Biochemist: The target is a GIY-YIG nuclease family protein from Bacteroidota: MKTKKELKDQYKQMEFPMGVFQVKCTVNEKVLVDNSVDIESKWNRHRMELKFGNHKNKDLQSDWNNYGEDKFVVETLSVLKKSEEENVNYNKELKALQNLIIEERKIENTY

The starting nanobody, numbered sequentially, is: QVQLVESGGGSVQAGGSLRLSCAASGNISSIDEMGWFRQAPGKEREGVAALLTRTGATYYADSVKGRFTVSLDNAKNTVYLQMNSLKPEDTALYYCAALRMLRGGPFLLYQPYYYWGQGTQVTVSA

Structural biologist: Every structure and effect on binding here is a model's prediction, not a measurement.

Biochemist: Does R54H/P112H give the binder better predicted affinity?

Structural biologist: Arg54 in CDR2 grazes target Phe16, and Pro112 in CDR3 rests on target Glu69. Predicted affinity is far poorer, with no reliable pose. Losing proline's rigidity may unsettle the loop, though either substitution could be responsible.

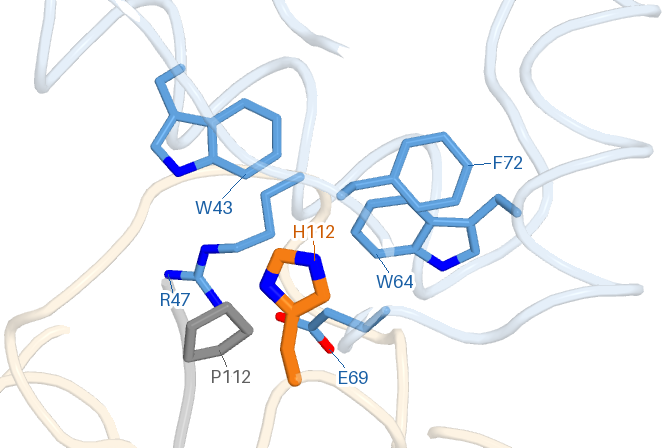
P112H overlaid on the parent pose near target Arg47 and Glu69, with the old side chain gray, the new orange and target residues blue. Only one of the repeated predictions is pictured each time, with dashes for its possible hydrogen bonds; the text counts only contacts that most of the models share.

Biochemist: Does F107L/Y114D leave modelled binding intact?

Structural biologist: In CDR3, Phe107 pairs backbones with target Thr76, while Tyr114 hydrogen-bonds to target Lys51 and Glu69. Modelled binding is severely impaired, and placement is uncertain. Aspartate could be repelled by Glu69.

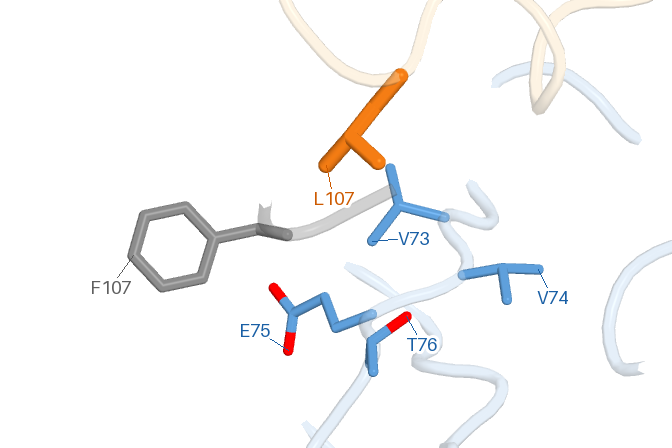
F107L overlaid on the parent pose near target Val74 and Thr76.

Biochemist: Explain what L99I/Y114A is expected to do to binding.

Structural biologist: Leu99 in CDR3 brushes target Arg47 and Glu69, and Tyr114 lies against that same glutamate. The mutant is predicted to bind far worse, without a dependable pose. Alanine brings no charge, so losing tyrosine's ring and hydroxyl may be costly in itself.

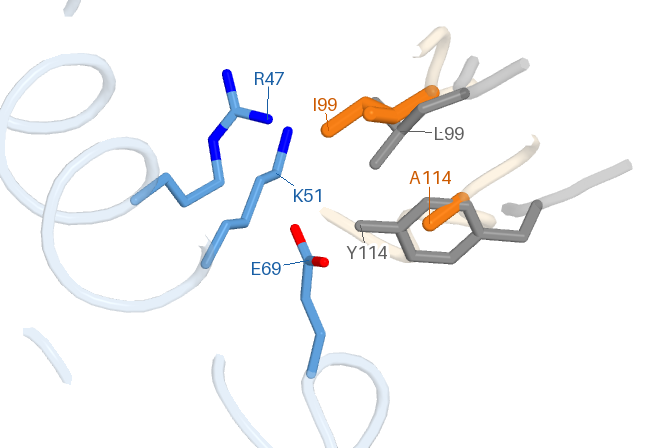
L99I/Y114A near target Arg47, Lys51 and Glu69.

Biochemist: True or false: with Y59F/P112N, the binder is no longer predicted to bind as well.

Structural biologist: Tyr59 in CDR2 covers target Met48 and Phe52, and Pro112 meets target Glu69. True, it is expected to bind much less well, and no trustworthy pose emerges. Phenylalanine keeps the ring, so I suspect the proline's loss, although the hydroxyl may matter too.

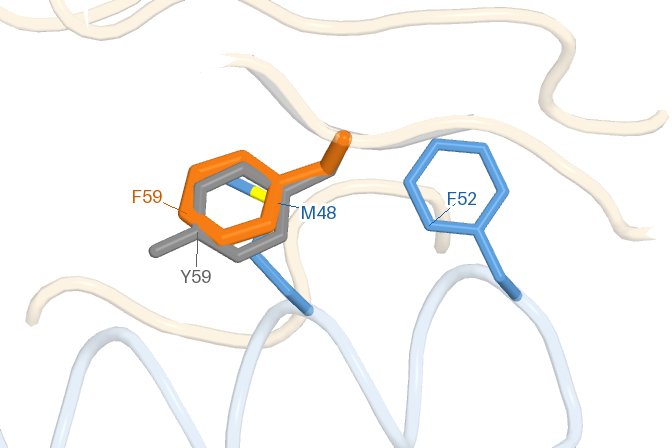
Y59F overlaid on the parent pose beside target Met48 and Phe52.

Biochemist: What happens to computed affinity with R54S/L99K?

Structural biologist: Both original residues make only glancing contacts, Arg54 with target Phe16 and Leu99 with target Arg47 and Glu69. Computed affinity falls sharply, and the pose is unresolved. Lysine may sit poorly near the target's positive Arg47 and Lys51.

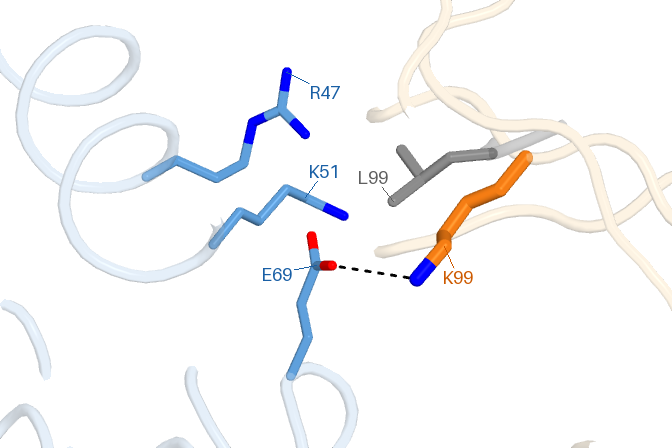
L99K near target Arg47, Lys51 and Glu69.

Biochemist: Is modelled binding gained or reduced with F107L/P112N?

Structural biologist: These replace the CDR3 residues meeting target Thr76 and Glu69. Predicted binding is reduced, again without a credible pose. Leucine can make the same backbone bond as phenylalanine, so loop shape may be the problem.

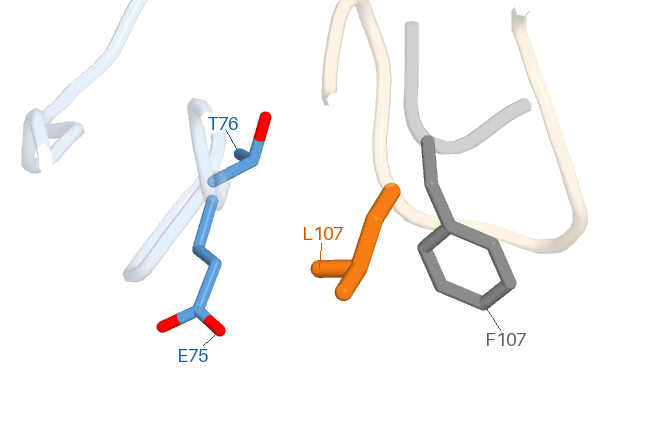
F107L beside target Glu75 and Thr76.

Biochemist: Does R103Q/L109F improve predicted affinity?

Structural biologist: In CDR3, Arg103 forms a salt bridge with target Glu40, and Leu109 leans on target Val74. No, modelled affinity is poorer. Gln103 has no lasting contact, and Phe109 lies against target Glu75 instead. Losing the charge pair is a plausible cause.

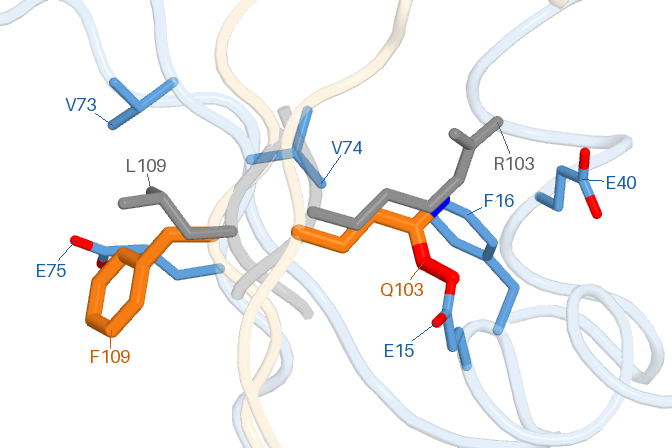
R103Q/L109F near target Glu40, Val74 and Glu75.

Biochemist: Is binding expected to survive E33P/R54F?

Structural biologist: Glu33 in CDR1 bridges to target Arg47 and Lys51 and touches Met48, while Arg54 skims target Phe16. Predicted binding is badly impaired, with no convincing pose. Proline cannot form those salt bridges and may distort the backbone.

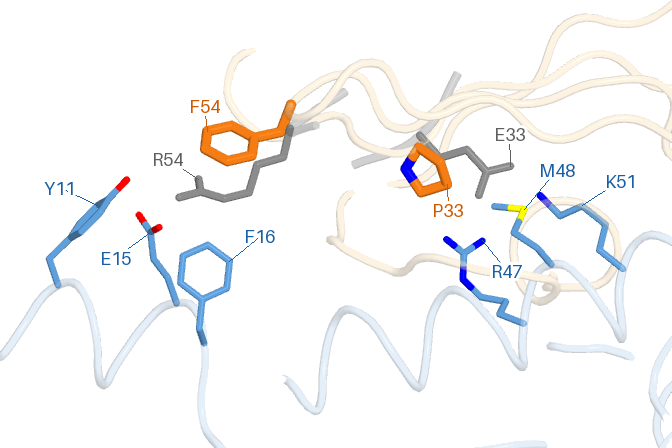
E33P/R54F overlaid on the parent pose near target Phe16, Arg47 and Lys51.

Biochemist: Explain the effect of A57E/Y110L.

Structural biologist: Ala57 in CDR2 has no stable contact. Tyr110 in CDR3 sits against target Glu40, Trp43 and Val74, pairing backbones with the last. The substitutions enhance predicted binding, so this becomes the parent sequence. Leu110 keeps those contacts, while Glu57 makes no consistent ones. Binder Leu108 gains a backbone hydrogen bond to target Thr76, Gln111 reaches target Val73, and Pro112 leaves target Glu69. A smaller side chain may let CDR3 settle along the target's strand.

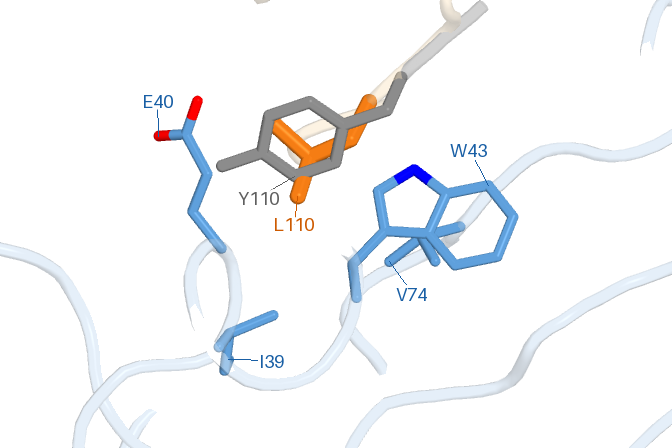
Y110L among target Glu40, Trp43 and Val74.

Biochemist: True or false: S29F/D32N weakens computed binding.

Structural biologist: In CDR1, Ser29 has no regular partner, and Asp32 sits near the like-charged target Glu40. True, the mutant is predicted to bind less well. Phe29 reaches target Leu7 and Lys8, and Asn32 removes the repulsion. Other contacts shift both ways, including binder Met101 leaving target Arg47, and they don't clearly explain the decline.

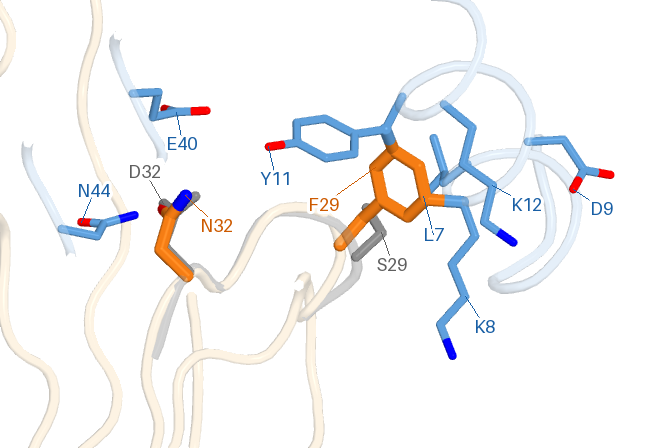
S29F/D32N near target Leu7, Lys8 and Glu40, with the old binder overlaid on the new pose.

Biochemist: What happens to predicted affinity when Y59L/L108M is introduced?

Structural biologist: Tyr59 lies over target Met48 and Phe52, and Leu108 has its backbone bond to target Thr76. Expected affinity falls steeply, and the pose is uncertain. That hydrophobic patch may need a broad ring, but methionine could also be at fault.

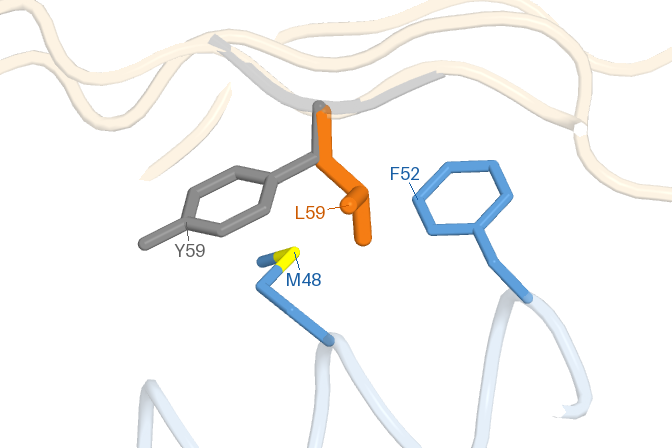
Y59L overlaid on the parent pose beside target Met48 and Phe52.

Biochemist: Is predicted binding gained or reduced with T55F/L99M?

Structural biologist: Thr55 in CDR2 makes no sustained contact, and Leu99 just reaches target Arg47. Binding is gained in the model, making this the parent sequence. Phe55 and Met99 engage the target no more than their predecessors, although binder Leu110 adds a backbone hydrogen bond to target Trp43. The benefit may be indirect.

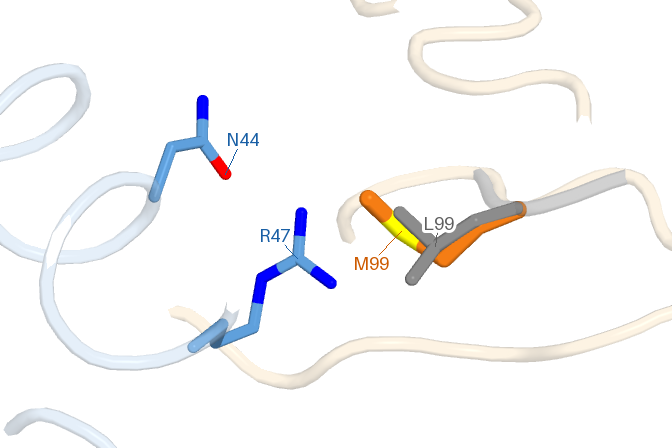
L99M near target Asn44 and Arg47.

Biochemist: Does L52S/L110M give better modelled affinity?

Structural biologist: Leu52 in CDR2 rests on target Asn44, and Leu110 on target Glu40, Trp43 and Val74. No, computed affinity is much poorer. Ser52 loses contact, and Met110 loses Trp43. Binder Phe55 reaches target Ser41 and Asn44, and Arg54 switches from target Asp38 to Glu40, but these probably cannot replace the leucines' packing.

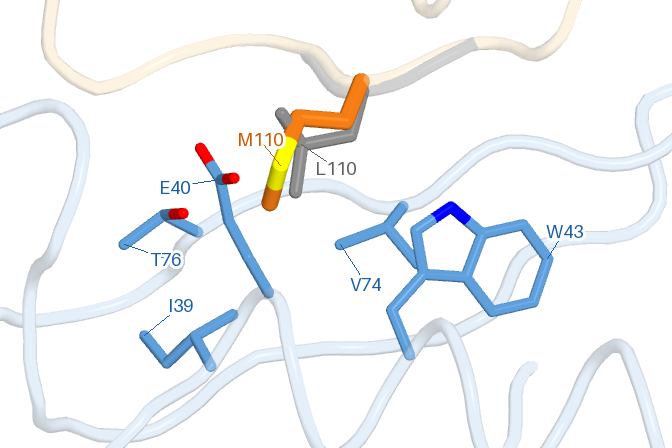
L110M near target Glu40, Trp43 and Val74.

Biochemist: Is M101L/P106G expected to leave binding intact?

Structural biologist: In CDR3, Met101 touches target Trp43, while Pro106 has no persistent contact. Yes, predicted binding improves, and this becomes the parent sequence. Leu101 spans target Glu40, Trp43 and Asn44, and Gly106 grazes target Lys8. Binder Leu52 adds target Arg45 and Met48, and Asp32 is no longer close to target Glu40. Closer packing on the helix may outweigh the backbone hydrogen bonds lost by binder Phe107 to Thr76 and Leu110 to Trp43.

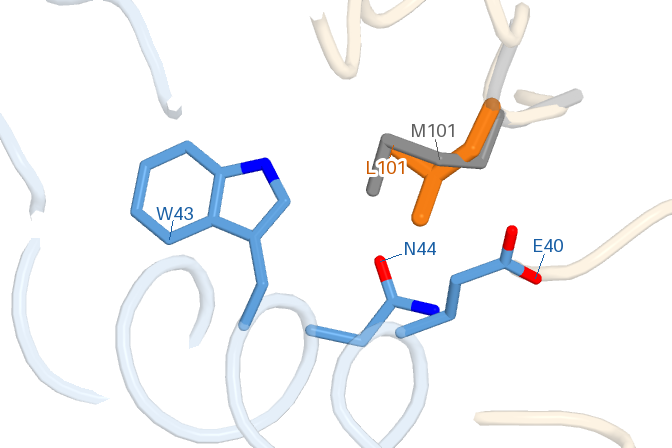
M101L beside target Glu40, Trp43 and Asn44, with the old binder overlaid on the new pose.

Biochemist: Explain what F107Y/L108V does.

Structural biologist: Phe107 now only brushes target Lys4, whereas Leu108 nestles among target Leu7, Lys8, Tyr11 and Thr76. The pair impairs modelled binding. Tyr107 gains target Pro17 and Glu40, and both new residues hydrogen-bond to Thr76. However, Val108 loses leucine's packing and binder Arg103 leaves target Tyr11, which probably costs more.

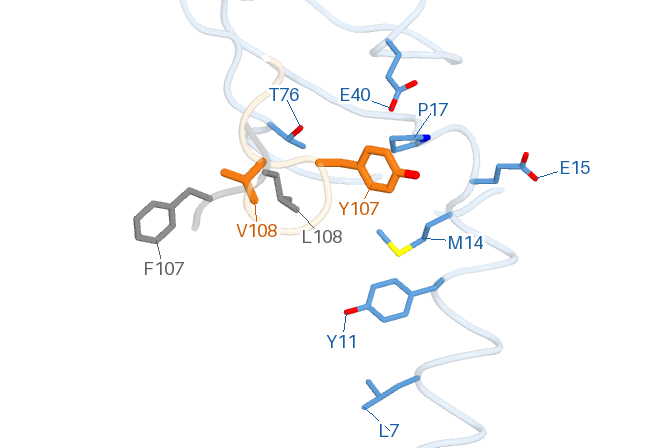
F107Y/L108V near target Leu7, Tyr11, Pro17 and Thr76.

Biochemist: True or false: with L110Y/Y114M, the binder is predicted to bind less well than the parent sequence.

Structural biologist: Leu110 now touches target Tyr11 as well as Glu40, Trp43 and Val74, and Tyr114 hydrogen-bonds to target Arg47 and Glu69. True, predicted binding is far weaker. The pose shifts, Met114 holds no contact, and binder Tyr110 and Arg103 both miss target Tyr11. Since Tyr110 is tolerated in the starting design, I mainly suspect the loss of Tyr114.

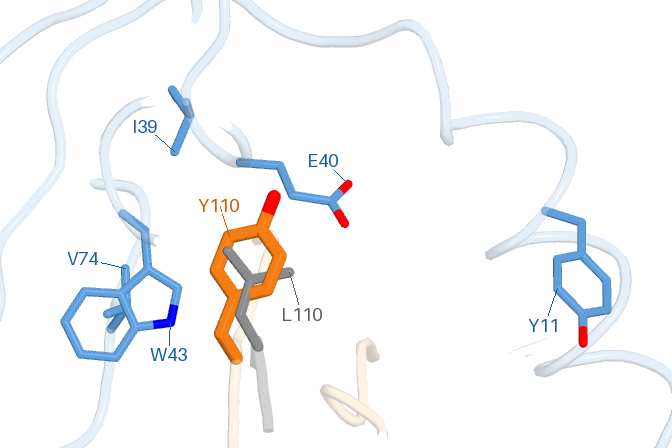
L110Y among target Tyr11, Glu40, Trp43 and Val74.

Biochemist: Which design is best overall?

Structural biologist: The one carrying T55F/A57E/L99M/M101L/P106G/Y110L, with a confidently modelled interface and far better predicted binding than the start: QVQLVESGGGSVQAGGSLRLSCAASGNISSIDEMGWFRQAPGKEREGVAALLTRFGETYYADSVKGRFTVSLDNAKNTVYLQMNSLKPEDTALYYCAAMRLLRGGGFLLLQPYYYWGQGTQVTVSA

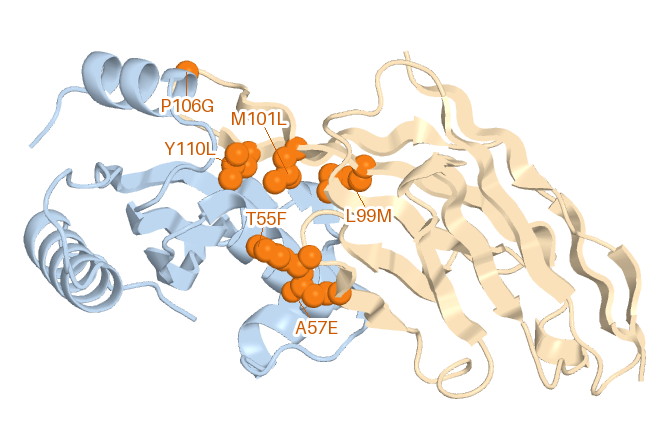
The final complex, with the target pale blue, the binder pale orange and the substituted side chains as orange spheres.

Biochemist: What does this target want from a binder?

Structural biologist: The predictions favor leucines at binder positions 52 and 101 against the target helix bearing Trp43 and Asn44, at 108 beside target Leu7 and Tyr11, and at 110, pairing backbones with target Val74. They favor tyrosine at 59 over target Met48 and Phe52, and at 114 for hydrogen bonds to target Arg47 and Glu69.

They also favor complementary charges: binder Glu33 meets target Arg47 and Lys51, Glu57 meets Arg45, Arg54 meets Asp38, and Arg103 meets Glu40. They argue against removing those charges or tyrosines, shortening the leucines, putting lysine at 99 or replacing Pro112. Because the substitutions come in pairs, each individual preference remains an inference.